# Mutating a minibinder against a MerR-type protein

The target is an HTH MerR-type domain-containing protein from Actinomycetota, and the sequence used may be one domain of it.

Target sequence: MEAGRYLFKVGNQLQKSGEPQGEVVMDYSKNVELLEPIDLSEHLDKVELYLGQVCQIAGISKMQLDYWTNKAQIPTKGKKQRIYDIDALETVMLIKQAKDKGLNLGAAIDAARRFREAGVKTPA

The site is mostly helical, with hydrophobic side chains lying among polar and acidic ones. The binder is a helical minibinder of 81 residues.

Starting design: SKLLKMILVFILAIRQLKIKLRRAQAEEEPNELRIRQIQRKIIIYKKIAEVWVQDLGRRLRRRGHGHSHGEIMYLLRLINQ

This is the structural model for those sequences.
Amino acid sequence: MEAGRYLFKVGNQLQKSGEPQGEVVMDYSKNVELLEPIDLSEHLDKVELYLGQVCQIAGISKMQLDYWTNKAQIPTKGKKQRIYDIDALETVMLIKQAKDKGLNLGAAIDAARRFREAGVKTPA
Amino acid sequence: SKLLKMILVFILAIRQLKIKLRRAQAEEEPNELRIRQIQRKIIIYKKIAEVWVQDLGRRLRRRGHGHSHGEIMYLLRLINQ
Repeated sequence: MEAGRYLFKVGNQLQKSGEPQGEVVMDYSKNVELLEPIDLSEHLDKVELYLGQVCQIAGISKMQLDYWTNKAQIPTKGKKQRIYDIDALETVMLIKQAKDKGLNLGAAIDAARRFREAGVKTPA
Repeated sequence: SKLLKMILVFILAIRQLKIKLRRAQAEEEPNELRIRQIQRKIIIYKKIAEVWVQDLGRRLRRRGHGHSHGEIMYLLRLINQ
């Protein structure tokens, strides 16, 4: 069995129980029910994006990003340079989308907030 | 490397989001707002991963790995599958 090779290759085919062959493999209907999507939130919560990267992704200038961050009170970290997480980046990109559709900045910020909040609620 | 690890995490996250999207689209009463939000997350994650792959490429060239072009293109392909 090449189980040890696949463990080393990080191929994600084996757990630490150590026997991929046998009747356990053949009981897919019950084994599949035990599986859930891999929870990546621990890793995704550690995402750090710097000002230049956010500007590159969102297609806006550094001056625009600084202004929008302050105006929208977008949470950031860092003392000497701002650090954005995925949620902060999404907010910036939504503001940009709204601005491209003709909303002024205040309306764009409000629309971005409502869009993100509506992800857990039905629109009225 | 931590950078490569995060790129791979995002590739996996994108694939899970695509599955979630297909399931949301297949519901008897699809929620269009939820579908659009999932689609937007996929786009955002792709853009982040692409920026990091570019950064990885720059780091590998600095370390003298001149043949890294194929590895970088492979990662970009995985991100956009």

At the start, binder helix 1 meets the target between Pro37 and Val47 and at Ile86. Helix 2 runs from target Phe115, past Met93 and Leu89, to Leu49 and Ile57. All structures here are models, and every effect on binding is predicted from them rather than measured.

## Round 1

The Leu33Pro, Arg40Asp, Lys47Met, Ile48Phe variant of the binder is predicted to lose much of its affinity. The original residues line helix 2 against target Phe115, Met93, Ile57 and Leu49, and the variant cannot be placed reliably. Proline may disturb the helix and aspartate may repel target Glu90, but neither effect is isolated. The starting design stays.

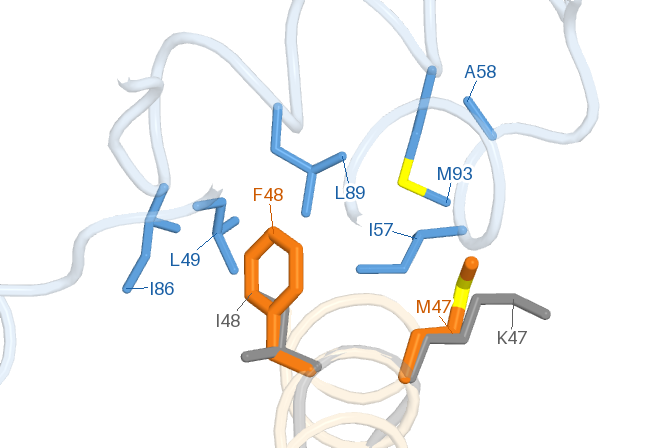
Ile48Phe and Lys47Met, laid onto the earlier pose near target Leu49, Ile57, Leu89 and Met93, with old side chains gray, new ones orange and target residues blue. Only one of the repeated predictions is pictured each time, with dashes for its possible hydrogen bonds; the text counts only contacts that most of the models share.

## Round 2

With Phe10Tyr, binding is expected to be severely compromised. Binder Phe10 rests against target Leu44, Val47 and Ile86, whereas the variant has no dependable pose. The added hydroxyl probably suits this nonpolar patch poorly, and the mutation is dropped.

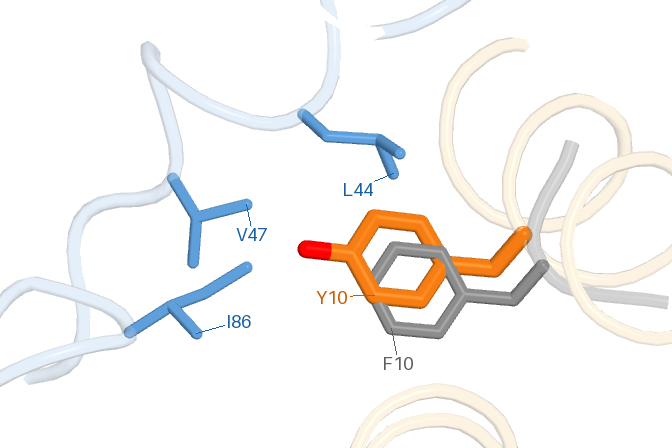
Phe10Tyr beside target Leu44, Val47 and Ile86.

## Round 3

Predicted binding by the Gln16Asn, Leu33Tyr, Ile44Val, Lys47Leu variant trails that of the best design so far. Binder Gln16 originally hydrogen-bonds to the backbone of target Ile38, which the shorter asparagine may not reach. The new contacts are uncertain, however, and the loss cannot be assigned to one mutation. The set is discarded.

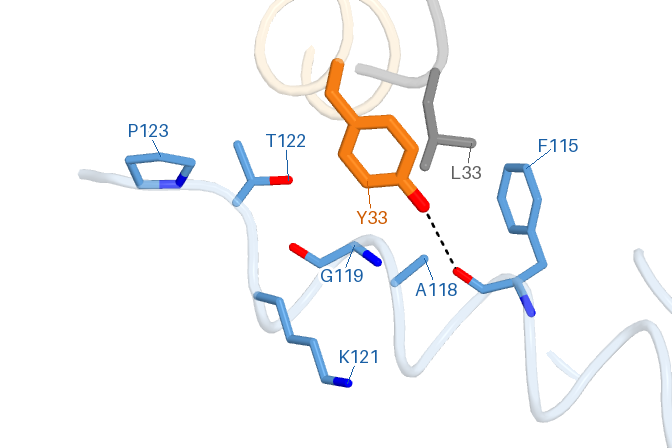
Leu33Tyr near target Phe115, Ala118 and Gly119.

## Round 4

The Met6Phe variant loses affinity in the prediction and is set aside. Binder Met6 lies against target His43, and no clear arrangement emerges with phenylalanine. A rigid ring may fit here less easily than a flexible chain.

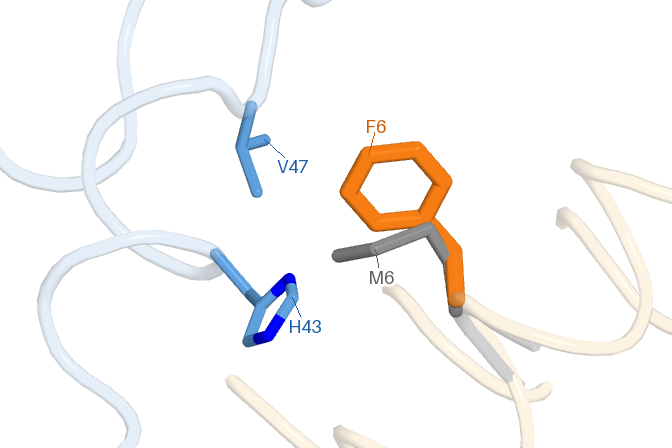
Met6Phe beside target His43 and Val47.

## Round 5

If Ile48Tyr is made, modelled binding is greatly weakened. Binder Ile48 sits against target Leu49 and Leu89, and the variant finds no convincing placement. An aromatic ring may be too bulky here, which would also fit Ile48Phe in round 1. Isoleucine stays.

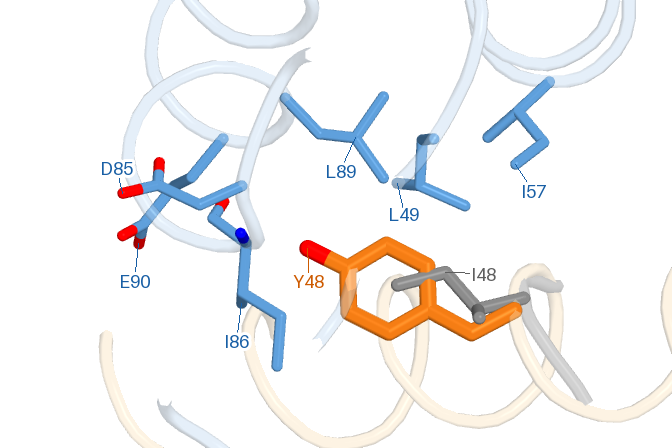
Ile48Tyr, laid onto the earlier pose, near target Leu49, Ile86 and Leu89.

## Round 6

Computed binding by the Phe10His variant falls far behind that of the best design so far. The contacts with target Leu44, Val47 and Ile86 give way to an uncertain pose. As with tyrosine, the likely cost is a polar group facing a hydrophobic patch, and histidine is rejected.

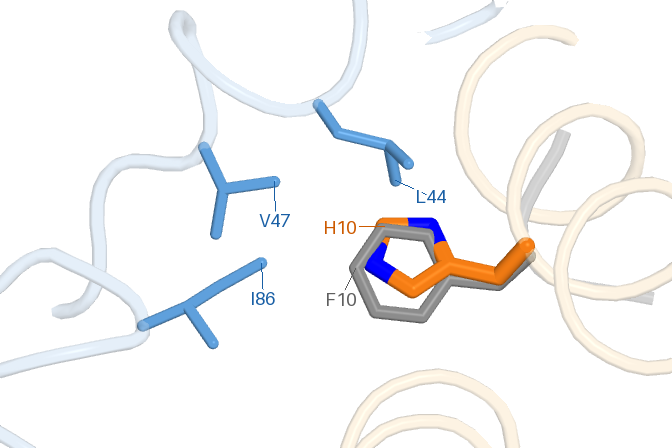
Phe10His beside target Leu44, Val47 and Ile86.

## Round 7

The Phe10Ile, Lys47Tyr, Val51Ala variant shows a large predicted loss of affinity and is not kept. The mutations alter both the contact with target Leu44 and the pair of side chains covering target Ile57. Alanine offers less surface for packing than valine, but without a trustworthy pose the cause remains open.

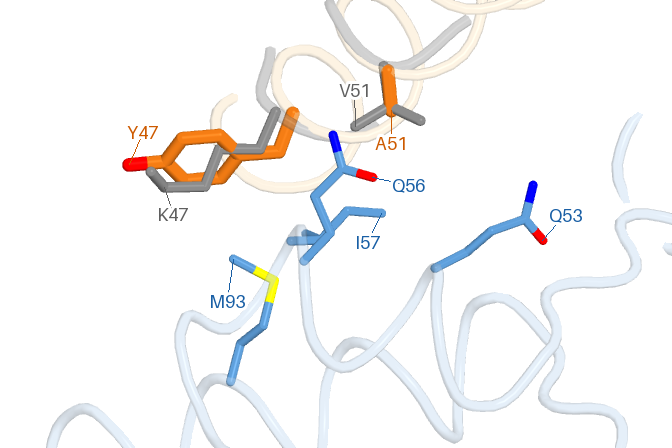
Lys47Tyr and Val51Ala near target Gln53, Gln56, Ile57 and Met93.

## Round 8

With Phe10Met, Ala13Lys and Leu33Asp, binding is expected to suffer badly. Binder Ala13 grazes target Leu40, and binder Leu33 lies against target Phe115 and Ala118. Placing charges at both nonpolar spots may be costly, although the variant's contacts are unresolved and Phe10Met may contribute. None is retained.

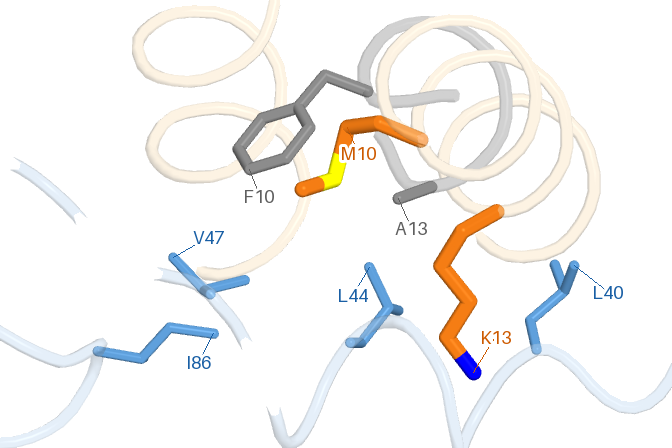
Phe10Met and Ala13Lys near target Leu40, Leu44, Val47 and Ile86.

## Round 9

Predicted binding by the Leu12Ala, Ala13Gly, Gln37Asp, Trp52Ser variant falls short of that of the best design so far, which remains the starting design. Binder Gln37 hydrogen-bonds to the backbone of target Phe115, and binder Trp52 covers target Val47 and Leu49. The shorter replacements may forfeit these contacts and glycine may loosen helix 1, but the new pose is too uncertain to tell.

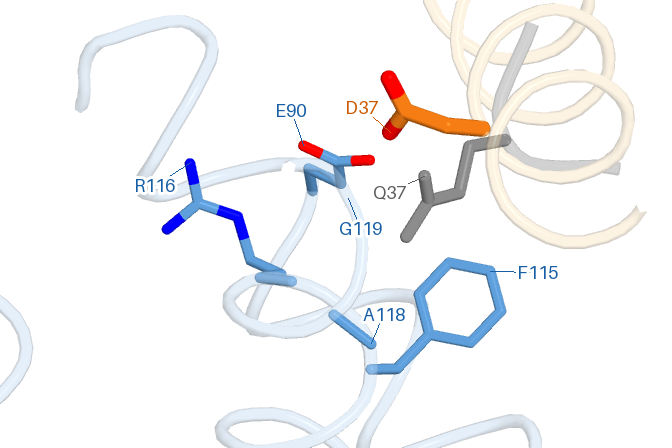
Gln37Asp, laid onto the earlier pose, near target Glu90, Phe115, Arg116 and Ala118.

## Round 10

The Gln16Leu, Leu33Gln, Arg40Lys, Tyr45Val variant is computed to lose affinity sharply and is dropped. Leucine cannot form the side-chain hydrogen bond of binder Gln16, and valine has less reach toward target Ile86 than binder Tyr45. No reliable complex is available to confirm either explanation.

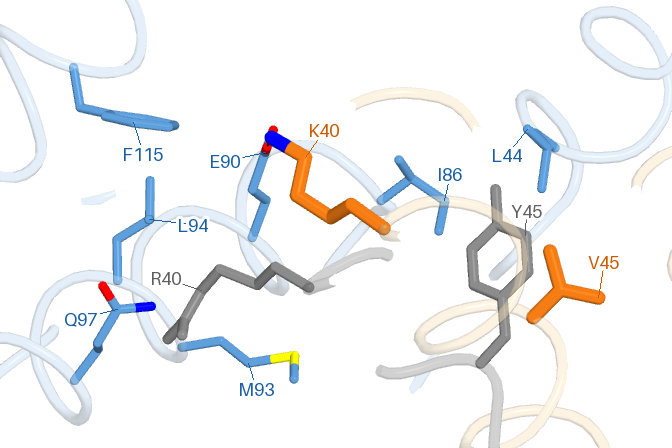
Arg40Lys and Tyr45Val near target Leu44, Ile86, Glu90, Met93 and Leu94.

## Round 11

If Arg40Met is made, predicted binding is greatly improved. Binder Arg40 touches target Met93 and Leu94 and hydrogen-bonds to the Met93 backbone. Methionine gives up that bond, keeps both packing contacts and adds target Phe115. Elsewhere, binder Arg36 also meets Phe115, while binder Val9 leaves target Leu40.

This largely hydrophobic pocket appears to prefer a smaller, uncharged side chain to arginine. The variant becomes the best design so far.

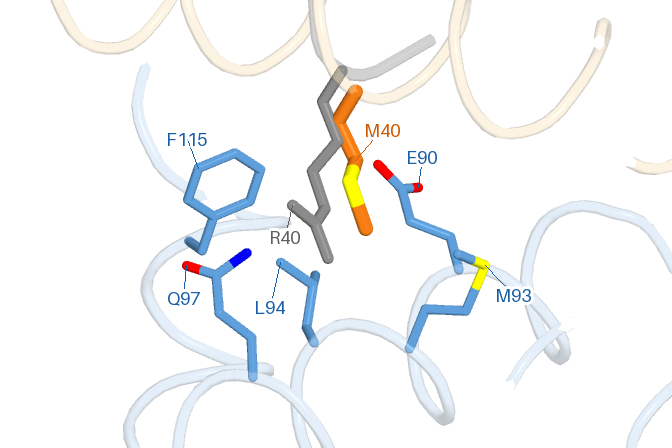
Arg40Met among target Glu90, Met93, Leu94, Gln97 and Phe115.

## Round 12

Modelled binding by the Met6Tyr, Leu12Gly, Gln16Val, Met40Leu variant lags far behind that of the best design so far. The binder shifts, and its Leu40 contacts target Glu90 and Leu94 but misses Met93 and Phe115. Binder Tyr6 only brushes target His43 and Lys46, and position 16 loses its hold on target Pro37. Poorer packing on both helices plausibly explains the result, and the set is discarded.

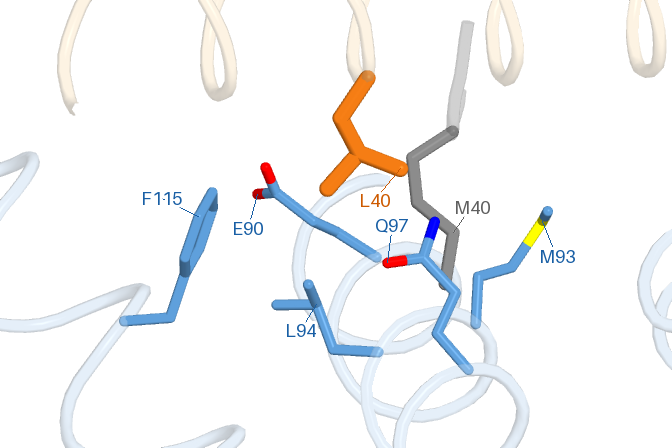
Met40Leu among target Glu90, Met93, Leu94, Gln97 and Phe115.

## Round 13

The Leu12Ala, Trp52Tyr, Tyr74Asn variant is predicted to gain affinity. Binder Tyr52 keeps the contact with target Leu49 but loses Val47. Position 12 still only grazes target Leu40, and position 74 has no lasting contact before or after.

Binder Val9 gains a contact with target Leu44, so the smaller side chains may let helix 1 settle, but the mutated positions themselves do not explain the gain. All three mutations are carried forward.

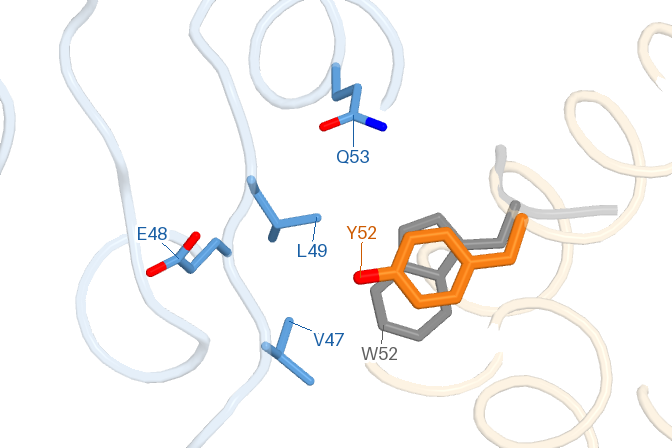
Trp52Tyr near target Val47, Glu48, Leu49 and Gln53.

## Round 14

With Phe10Leu, Arg36Leu, Ile44Val and Val51Leu, binding is expected to improve. Binder Leu10 keeps only target Leu44 of the former patch. The other positions keep their target partners: Phe115 for Leu36; Leu89, Glu90 and Met93 for Val44; and Gln53 and Ile57 for Leu51.

The pose shifts, bringing binder Leu4 onto target Tyr28 and binder Met6 onto target Lys46 and Val47. Binder Gln16 and Lys47 part from target Pro37 and Met93, respectively. The benefit may come from this reseating, and no single mutation can be credited. All four enter the best design so far.

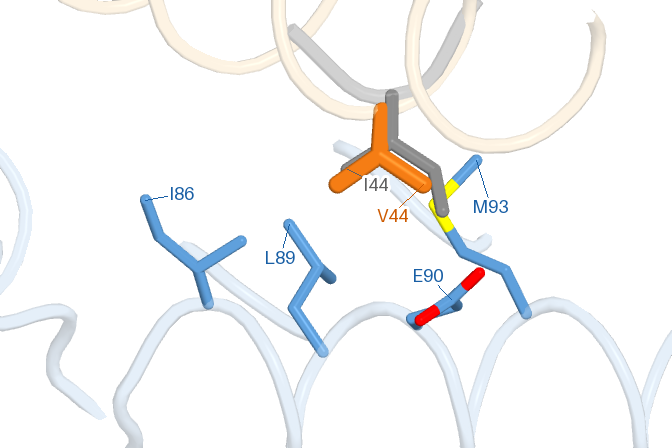
Ile44Val, with the old binder laid onto the new pose, near target Ile86, Leu89, Glu90 and Met93.

## Round 15

Predicted binding by the Ala13Thr, Leu51Val, Asn74Glu variant resembles that of the best design so far. Positions 13 and 51 keep their partners. In the current pose, binder Asn74 hydrogen-bonds to the backbone of target Met26 and Tyr28, whereas glutamate merely skims Tyr28. Contacts with target Lys46 and Ser29 also lapse, perhaps offset by a new salt bridge from binder Lys41 to target Asp87. The mutations are not adopted.

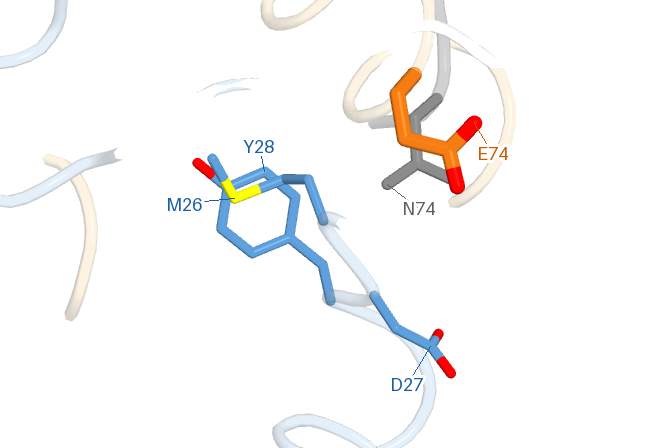
Asn74Glu near target Met26, Asp27 and Tyr28.

## Round 16

The Asn31Asp, Met40Arg, Val44Gly, Asn74Tyr variant loses much of its computed affinity and is rejected. Binder Met40 now contacts target Glu90, Met93, Leu94, Gln97 and Phe115, of which arginine keeps only Phe115. Glycine removes nearly all the packing of binder Val44, and Tyr74 loses the backbone hydrogen bonds. Position 31 has no steady partner either way.

The binder also shifts, and its Leu4 and Leu8 leave target Tyr28. Weaker packing along helix 2 is a likely contributor, consistent with round 11.

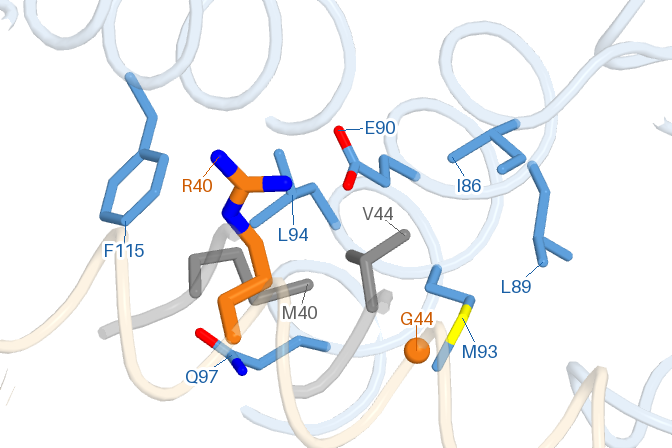
Met40Arg and Val44Gly near target Leu89, Glu90, Met93, Leu94 and Phe115.

## Round 17

If Asn74Leu is made, predicted binding is essentially untouched. Leucine loses the hydrogen bonds to target Met26 and Tyr28 and finds no stable partner, while binder Leu8 and Glu71 lose packing against target Asn31 and Tyr28, respectively. These contacts therefore seem to add little on balance. Asn74 stays.

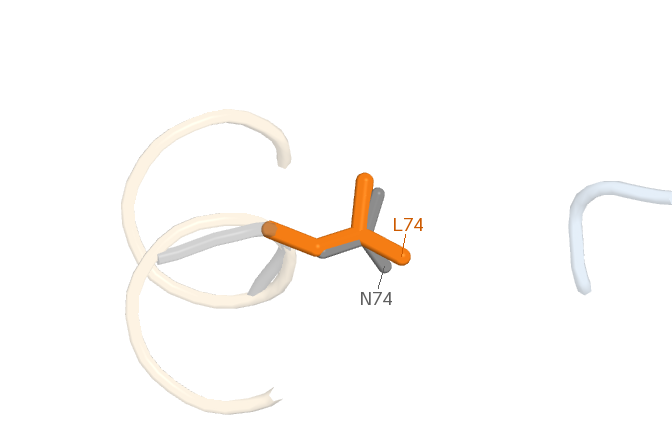
Asn74Leu, with the old binder laid onto the new pose and no target residue close enough to draw.

## Round 18

Modelled binding by the Met40Asn variant roughly matches that of the best design so far. Asparagine keeps target Phe115 and trades methionine's other packing for hydrogen bonds to target Glu90 and Gln97. A neutral amide can apparently compensate by using the pocket's polar residues. Met40 is retained.

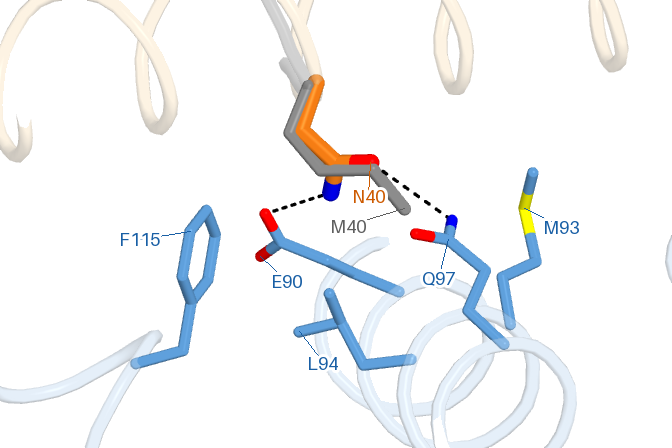
Met40Asn among target Glu90, Met93, Leu94, Gln97 and Phe115.

## Round 19

The Ala12Ile, Leu51Val, Asn74Glu variant is predicted to keep about the same affinity. As the pose shifts, position 12 exchanges target Leu35 for Leu7 and Leu40. Binder Val51 still meets target Gln53 and Ile57, while binder Glu74 has no steady contact. Helix 1 loses target Tyr28 and Asn31, but binder Asp55 gains a hydrogen bond to target Gln53. The changes seem to cancel, and none is kept.

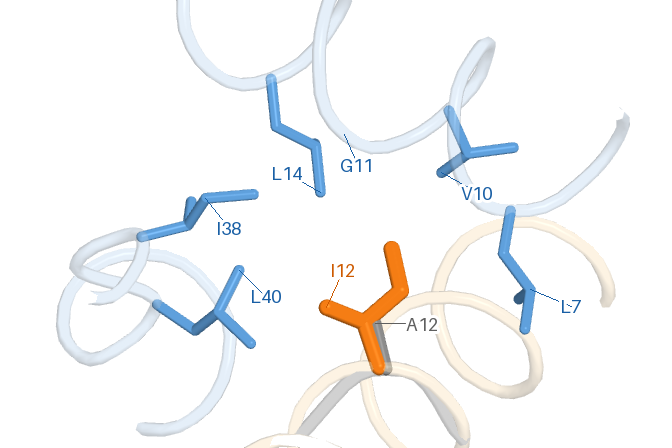
Ala12Ile, with the old binder laid onto the new pose, near target Leu7, Val10, Leu14, Ile38 and Leu40.

## The best design

The best design overall comes from round 14 and carries Phe10Leu, Leu12Ala, Arg36Leu, Arg40Met, Ile44Val, Val51Leu, Trp52Tyr and Tyr74Asn. It is predicted to bind far better than the starting design, and its interface is modelled with confidence.

Final design: SKLLKMILVLIAAIRQLKIKLRRAQAEEEPNELRILQIQMKIIVYKKIAELYVQDLGRRLRRRGHGHSHGEIMNLLRLINQ

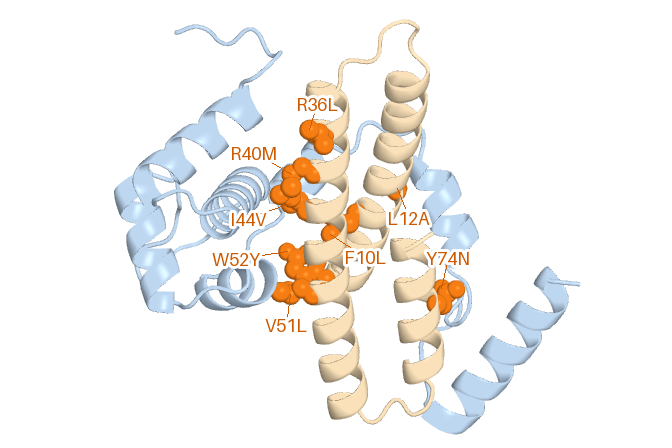
The final complex, with the target pale blue, the binder pale orange and side chains that differ from the start as orange spheres.

## What this target wants from a binder

The predictions favor a largely hydrophobic face on helix 2. Binder Leu33 and Leu36 cover target Phe115, binder Val44 and Ile48 meet target Leu89, and binder Leu51 and Tyr52 reach target Ile57 and Leu49. Position 40 gives the clearest gain: methionine far outperforms arginine, and asparagine does about as well as methionine, apparently through hydrogen bonds. Aspartate, lysine and leucine there appear only in losing combinations.

On helix 1, the predictions favor a nonpolar side chain at position 10, facing target Leu44. Phenylalanine and leucine both serve, whereas isoleucine and methionine occur only in losing combinations. Polar contacts flank this core in the final model, including backbone hydrogen bonds from binder Gln16 and Gln37 and salt bridges from binder Arg15 and Lys41 to target Glu36 and Glu90, though none is tested alone. Position 74 on helix 3 tolerates losing its hydrogen bonds.

The single mutations argue against polar rings at position 10, tyrosine at 48, phenylalanine at 6 and arginine at 40. Less directly, the predictions also disfavor glycine or proline in the contacting helices, since every combination containing one fares worse.